# Nanobody mutants against a gamma-butyrobetaine hydroxylase-like domain

The target is gamma-butyrobetaine hydroxylase-like N-terminal domain-containing protein.

Target sequence: MVMEAHVSLTAIERSDEDCILRFADGASFRIGYLSIRKRCQCAKCKPRQANEQRRMEFEEEIERYMLEKPSVEVVGRYAIRLVWPTGCSSGIHSFTHLREIAEELGTGL

Starting nanobody, numbered sequentially along the chain: EVQLVESGGGLVQPGGSLRLSCAASGFTISSYDMSWVRQAPGKGLEWIGRIDTDGRTLYNPSLESLVTISRDNSKNTLYLQMNSLRAEDTATYYCARHKEDHIVLGGLQGIAVWGQGTTVTVSS

In silico complex, binder last:
């Protein structure tokens, strides 16, 4: 569907516990780092989201980390890697995935 | 006083190369994401690329093969190398400092400080 074409991320404005994600279509969202981290799709984290029990244990573990502003590495023209000071930093987040998370868990600005 | 001063502009023949400099004062250039931006006569601003605090570069895909951004931290200076210049590269070129904690993946968002610009004219 043409209405569902991907939209590129153009900027991330980092604060201490959350960030603003800005997309090429002009949409912007404020979203917490925990919300993004709990949705990591890397090979280590994705299996831990496979069912309700595993996801709850995964999320409790993440909440015990004192998540701080991540470093951001650009991956191609379609994704970013978030490098957390603690915990997992192997996760690549596509712009499409980030948009989905932002629409589900973030606040539109 | 925070200031950015571009230099190195001028007249260059088609196919030529040019290196622009941006001298920064009042802040440490490596502490901020820094961009180059240009504006052709009668056109809007066009983002060229940026260098982040770790020295990693990101470029506008349409210009990526033609430009290289670098910096010299000991001279607090940003550089733009341009190659194979054409008439459409005629523009005023600006260096710019982004706000702290703004990570730019493309475009002009989060620019807090602009230089005065240096004009490049590509003509026979």
């Amino acid at each position: 569907m043409v209405m569902e074409a991907h939209v590129s991320l153009t900027a991330i404005e980092r604060s201490d516990e959350d960030c603003i994600l800005r997309f090429a279509d002009g949409a912007s969202f404020r979203i917490g780092y925990l919300s993004i981290r709990k949705r990591c799709q890397c090979a280590k984290c994705k299996p831990r989201q496979a069912n309700e029990q595993r996801r709850m244990e995964f999320e409790e573990e993440i909440e015990r980390y004192m998540l701080e502003k991540p470093s951001v590495e650009v991956v191609g023209r379609y994704a970013i890697r978030l490098v957390w000071p603690t915990g997992c930093s192997s996760g690549i987040h596509s712009f499409t995935h980030l948009r989905e998370i932002a629409e589900e868990l973030g606040t539109g600005l | 006083e925070v200031q950015l001063v571009e230099s190195g502009g001028g007249l260059v023949q088609p196919g030529g190369s040019l290196r622009l400099s941006c001298a920064a004062s009042g802040f440490t250039i490596s502490s901020y994401d820094m961009s180059w931006v240009r504006q052709a006569p009668g056109k809007g601003l066009e983002w060229i690329g940026r260098i982040d605090t770790d020295g990693r570069t990101l470029y506008n895909p349409s210009l990526e093969s033609l430009v290289t951004i670098s910096r010299d931290n000991s001279k607090n200076t940003l550089y733009l190398q341009m190659n194979s210049l054409r008439a459409e590269d005629t523009a005023t070129y600006y260096c710019a400092r982004h706000k702290e904690d703004h990570i730019v993946l493309g475009g002009l968002q989060g620019i807090a400080v602009w230089g005065q610009g240096t004009t490049v004219t590509v003509s026979s």

All structures and binding effects here are inferred by computation rather than observed in experiments.

## I103V/L105I

Does the I103V/L105I mutant enhance binding to the target? No, predicted binding is essentially unaltered.

Both positions lie in the binder's CDR3 loop. Residue 103 keeps its backbone hydrogen bond with target I12 and its packing against target R14 and V72. Residue 105 keeps its backbone bond with target T10 and adds F95 to its target neighbours L9, T10, A11, V74 and I80. These similar aliphatic side chains seem to do much the same job. The starting sequence remains the working design.

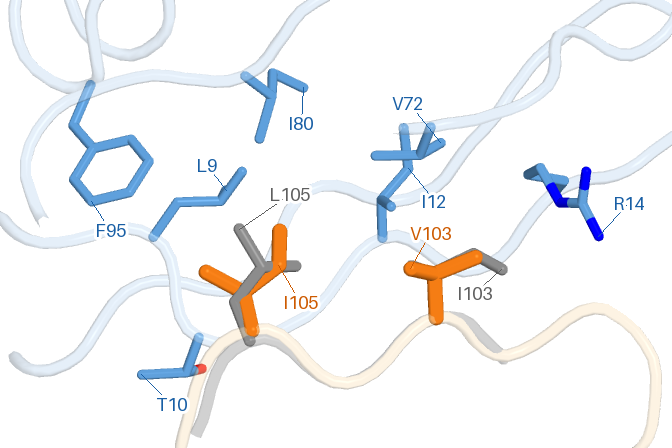
I103V/L105I near target T10, I12, V72 and F95, with old side chains gray, new ones orange and target residues blue. Each close-up shows one of several predicted models, with close polar atoms joined by dashes; the discussion ignores those that don't recur across predictions.

## I103R

Does I103R make binding tighter, looser or the same? Looser, the prediction says.

Binder I103 rests against target V72 and R14, whereas the arginine mutant cannot be placed reliably. A plausible inference is that a long, positive side chain suits neither the nonpolar valine nor the like-charged arginine. Isoleucine stays.

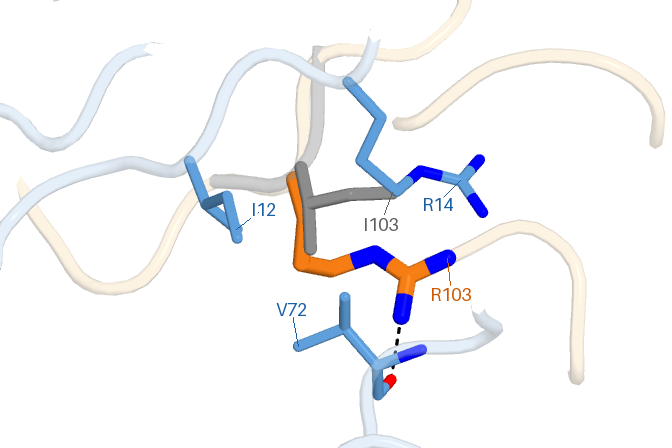
I103R with target I12, R14 and V72.

## I103F

Does the I103F mutant lose affinity for the target? Yes, predicted affinity is lost.

Phenylalanine is hydrophobic, yet it too leaves the binding geometry uncertain. Its broad, rigid ring may fit poorly where isoleucine meets target R14 and V72, which would make shape matter as well as polarity. The working design is unchanged.

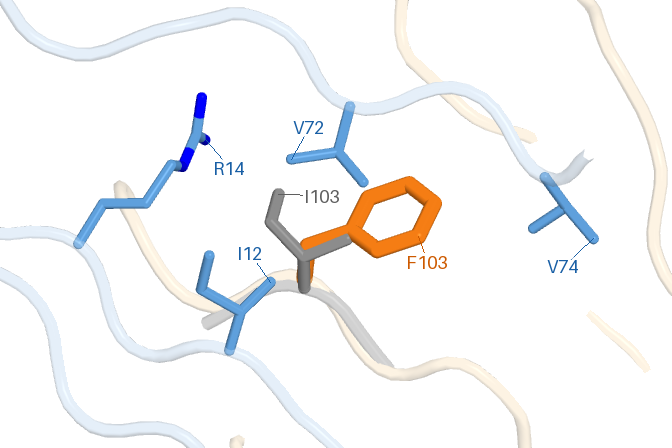
I103F with target I12, R14, V72 and V74.

## H102I/Q109E

Is H102I/Q109E a gain-of-affinity pair? Yes, predicted affinity improves.

In CDR3, H102 hydrogen-bonds to target E13. Isoleucine gives up that bond but lies against both target E13 and A11. Binder Q109 only leans on target R22, while glutamate forms a salt bridge with it and also reaches A11, although its charge comes close to the negative E13. Binder K99 gains a salt bridge with target E13 too.

Better packing and charge pairing may both help, and neither mutation can be credited alone. This mutant becomes the working design.

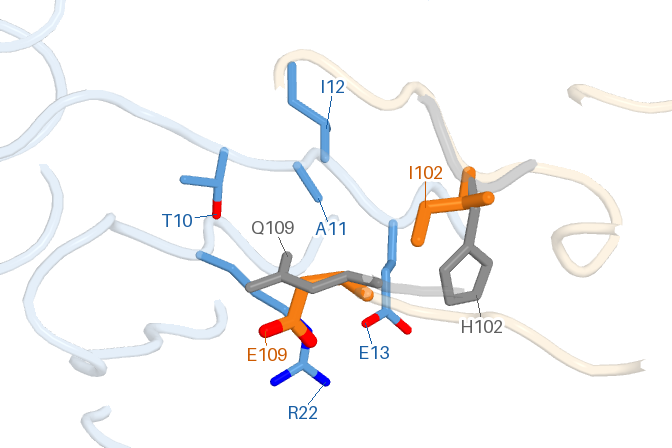
H102I/Q109E with target A11, E13 and R22.

## G106A

Does G106A enhance binding? Yes, it is predicted to.

Glycine and alanine at this CDR3 position make the same backbone hydrogen bond with target T10. Elsewhere, packing is lost between binder D101 and target K69, and between binder L105 and target A11, so the contacts do not explain the gain. Alanine is less flexible than glycine and may steady the loop. The working design now carries H102I/G106A/Q109E.

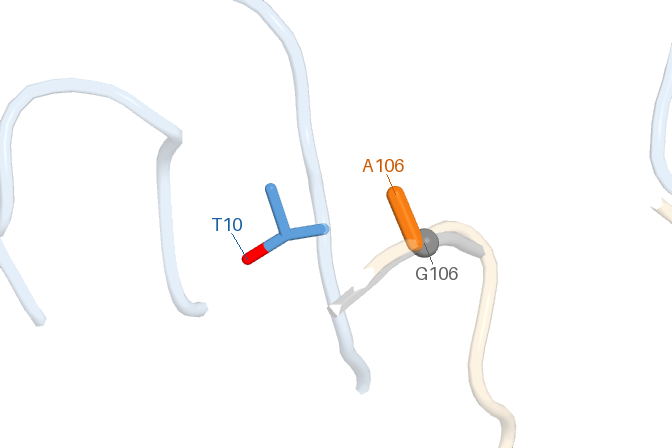
G106A beside target T10.

## E109Y

What is the verdict on E109Y: tighter, looser or the same? Modelled binding is looser.

Tyrosine keeps the packing against target A11 and R22 and adds packing and a hydrogen bond with target T10, but gives up the R22 salt bridge. Nearby, binder I102 loses target A11 and binder I103 loses target R14, while binder D101 and A106 gain packing. The bulky ring may unsettle the loop's fit. Glutamate is retained.

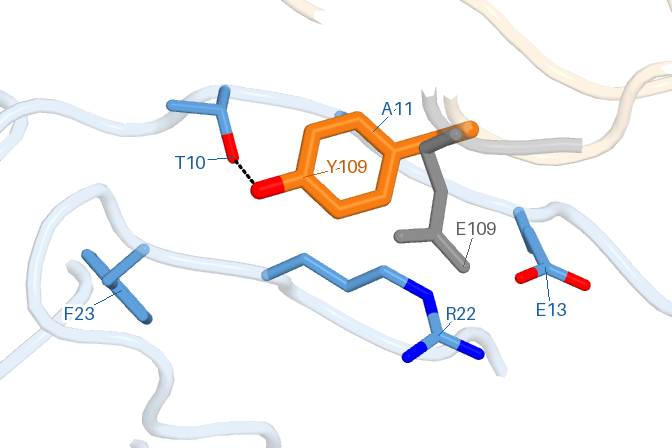
E109Y with target T10, A11, E13 and R22.

## L105I

Does the L105I mutant lose affinity? No, computed affinity is about preserved.

Isoleucine keeps leucine's backbone bond with target T10 and its contacts with target L9, T10 and F95, though it no longer meets V74. This largely nonpolar patch apparently accepts either branching pattern. With no clear gain, the working design keeps leucine.

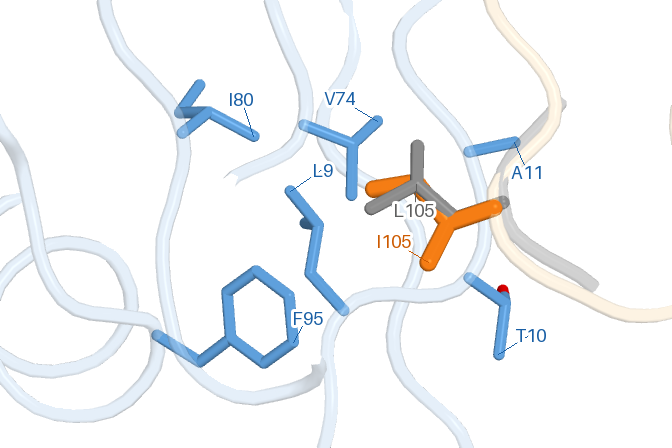
L105I among target L9, T10, V74 and F95.

## D101N

Is D101N a gain-of-affinity mutation? No, predicted affinity is about unchanged.

D101, in the binder's CDR3, forms salt bridges with target R14 and K69 and a backbone bond with R14. Asparagine keeps the backbone bond and replaces the salt bridges with a hydrogen bond to K69. The charge therefore seems dispensable when a polar group of similar size takes its place. Aspartate stays.

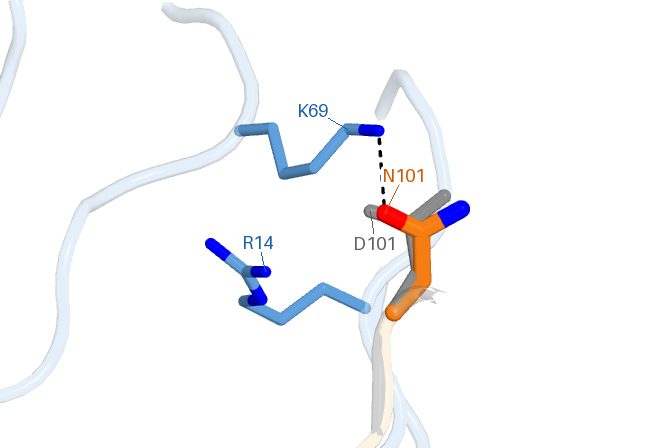
D101N with target R14 and K69.

## D101Q

Does D101Q enhance binding? No, it reduces predicted binding.

Like asparagine, glutamine loses both salt bridges, keeps the backbone bond with target R14 and hydrogen-bonds to target K69, which it also presses against. Since asparagine is tolerated, lost charge alone is an unlikely cause. The extra methylene may make the side chain too long or too flexible. The mutation is set aside.

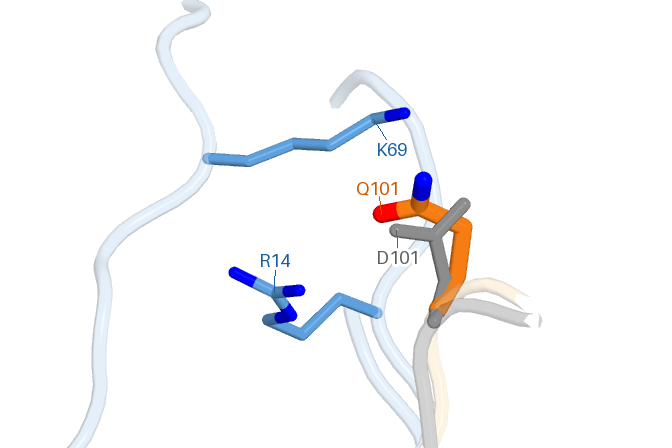
D101Q with target R14 and K69.

## L105F/A106S

Is binding tighter, looser or the same with L105F/A106S? Far looser, by prediction.

Both residues keep their backbone bonds with target T10. Compared with leucine, phenylalanine loses target F95 and spreads onto target A11, I12, V72 and I80, while binder L58 loses contact with target V74. A longer list of neighbours need not mean a better fit. The ring may crowd the patch, or serine may suit the loop poorly; the pair cannot separate these effects. Neither is kept.

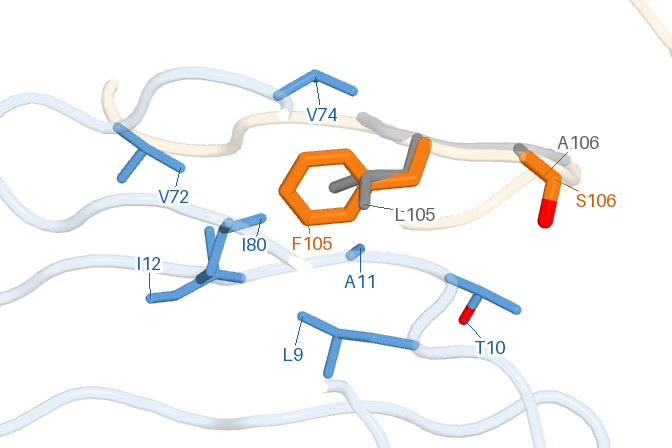
L105F/A106S with target T10, I12, V72, V74 and I80.

## I103M

Does the I103M mutant lose affinity? Yes, modelled affinity falls.

Methionine retains the backbone bond with target I12 and the packing against target I12 and V72, but loses contact with target R14. Together with the arginine and phenylalanine results, this suggests a preference for a compact, beta-branched residue, the kind that favors an extended backbone alongside a target strand. Isoleucine stays.

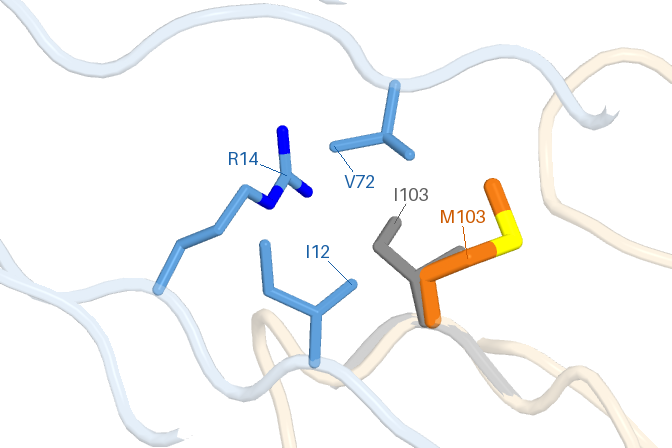
I103M with target I12, R14 and V72.

## D101A/A106L

Is D101A/A106L a gain-of-affinity pair? No, it greatly reduces predicted affinity.

No dependable arrangement of the complex emerges, so the new contacts are unknown. Alanine cannot make aspartate's side-chain interactions with target R14 and K69, and leucine adds bulk where binder A106 bonds to target T10. Either or both could be responsible, and neither is carried forward.

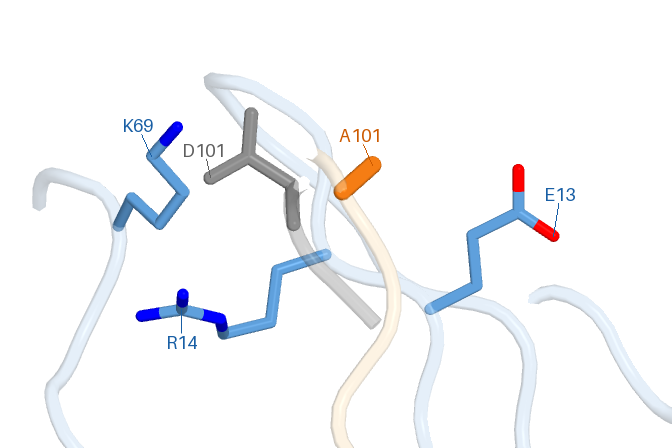
D101A with target E13, R14 and K69.

## V104S

Does V104S enhance binding? No, computed binding is much weaker.

Binder V104, in CDR3, only grazes target T10, and serine only grazes T10 and A11. The larger changes lie elsewhere: binder K99 loses its salt bridge with target E13, and binder L58 and I102 lose their packing against target V74 and A11, respectively. Binder E100 gains a backbone hydrogen bond to target R14, and binder L105 regains target A11.

Valine may help hold the loop in shape, so that it matters despite little direct contact. It remains in the working design.

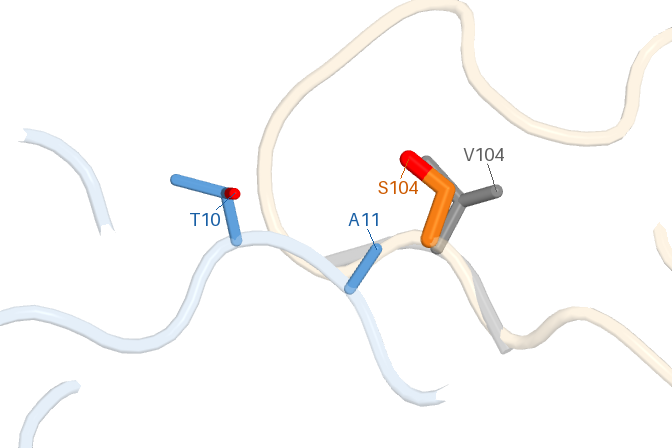
V104S near target T10 and A11.

## E109N

What is the verdict on E109N: tighter, looser or the same? Predicted binding is about the same.

Asparagine loses the salt bridge and packing with target R22, stays against target A11 and hydrogen-bonds to target T10. Binder D101 also regains packing against target K69. The R22 salt bridge thus appears replaceable, which points toward bulk as tyrosine's problem at this position. The working design keeps glutamate.

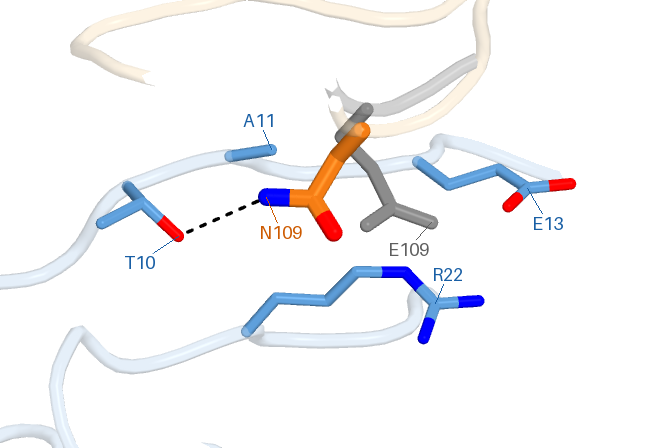
E109N with target T10, A11, E13 and R22.

## L58I/I102L

Does the L58I/I102L mutant lose affinity? Yes, the predicted loss is large.

Residue 58, in the binder's CDR2, still meets target V74. Leucine at binder position 102 keeps target E13 but loses A11. Meanwhile, binder R56 gains a salt bridge with target E73, and binder L105 touches target A11.

These modest shifts hardly explain so large a drop. Side-chain branching may matter at either position, but neither mutation is tested alone. Both are left behind.

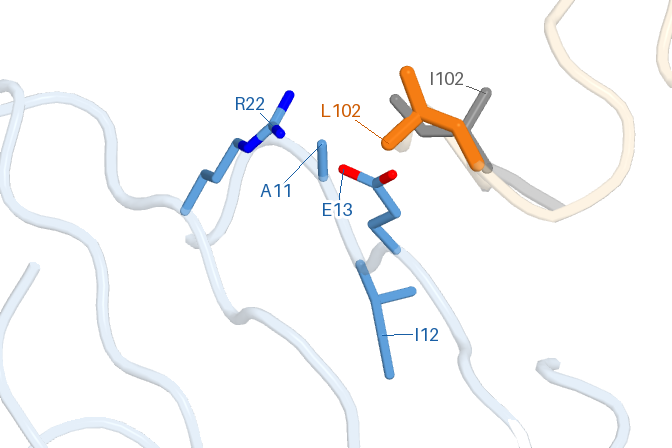
I102L with target A11, I12, E13 and R22.

## L105H

Is L105H a gain-of-affinity mutation? No, expected affinity drops sharply.

Leucine nestles among target L9, T10, V74 and F95, whereas the histidine mutant has no trustworthy placement. Burying a polar imidazole ring in this mostly hydrophobic patch would probably be costly, and its flat shape may also fit badly. Leucine stays.

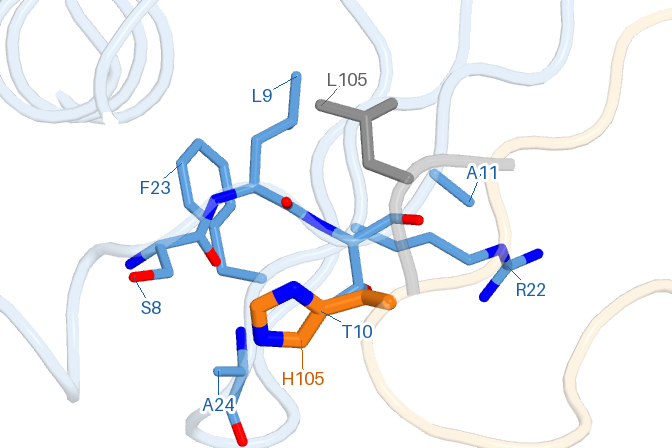
L105H laid onto the working design's pose, with target L9, T10, A11 and F23.

## I103Y/A106L

Does I103Y/A106L enhance binding? No, it reduces modelled binding.

Tyrosine keeps the backbone bond with target I12 and contact with target V72, but trades packing against target I12 and R14 for V74. Binder L106 keeps the backbone bond with target T10 and now rests against it. Binder D101 loses its salt bridge with target R14, although D101 and binder L105 gain packing.

The result fits the earlier trouble with larger residues at 103, but leucine's share is unknown. The working design is unchanged.

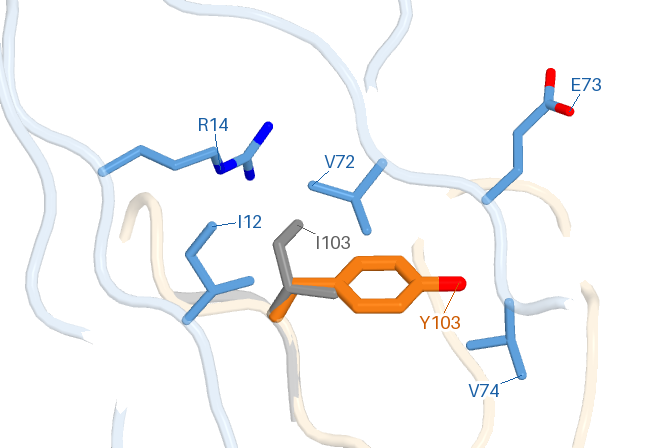
I103Y with target I12, R14, V72 and V74.

## D33E

Does D33E make binding tighter, looser or the same? Tighter, by prediction.

Position 33 lies in the binder's CDR1, and neither aspartate nor glutamate contacts the target consistently. The only added contact is binder D101 packing against target K69, which also appears in mutants that do not improve. The gain is therefore unexplained, though an indirect effect on CDR3 is possible. D33E joins the working design.

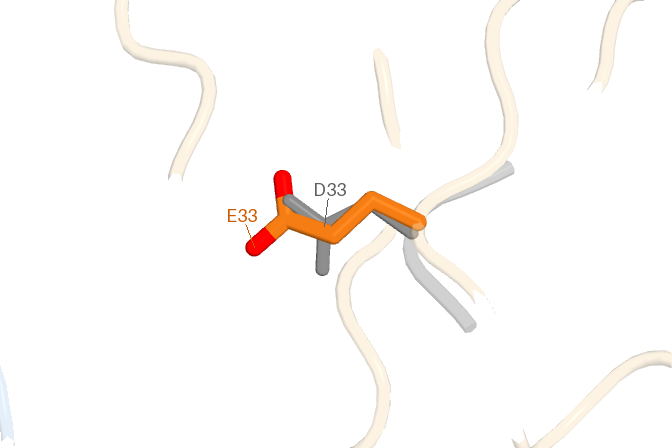
D33E, with no target residue close enough to be drawn.

## D33E/H102I/G106A/Q109E

The best design overall carries these four mutations and is predicted to bind far better than the start, with a confidently modelled interface.

Final sequence: EVQLVESGGGLVQPGGSLRLSCAASGFTISSYEMSWVRQAPGKGLEWIGRIDTDGRTLYNPSLESLVTISRDNSKNTLYLQMNSLRAEDTATYYCARHKEDIIVLAGLEGIAVWGQGTTVTVSS

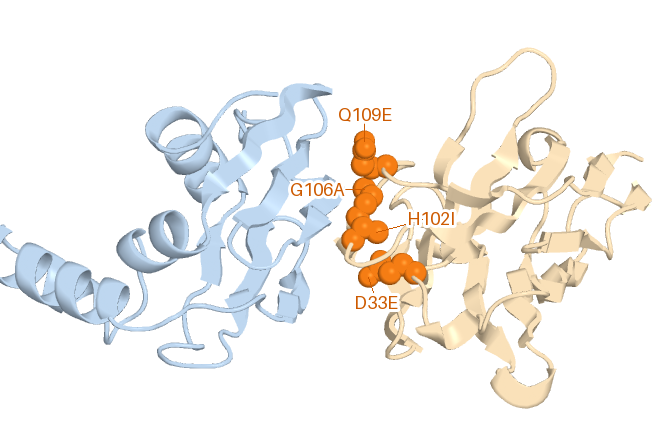
The final complex, with the target pale blue, the binder pale orange and side chains that differ from the start as orange spheres.

The predictions favor a CDR3 that runs along the target's backbone, with binder 101 bonded to target R14, binder 103 to target I12, and binder 105 and 106 to target T10. Outside this loop, binder L58 covers target V74, while framework residues P61 and E64 engage target R77.

The favored binder side chains in the middle of the loop are aliphatic: isoleucine at 103, valine at 104, leucine or isoleucine at 105, and alanine over glycine at 106. Valine at 103 is tolerated alongside I105. Position 101 suits a short polar residue, aspartate or asparagine. I102 and E109 are favored together, with binder K99 pairing with target E13, and asparagine serves about as well at 109. Glutamate is preferred to aspartate at 33, for reasons that remain unclear.

The predictions argue against long or aromatic residues at binder position 103, glutamine at 101, serine at 104, histidine at 105 and tyrosine at 109. They also strongly disfavor the pairs L105F/A106S, D101A/A106L and L58I/I102L.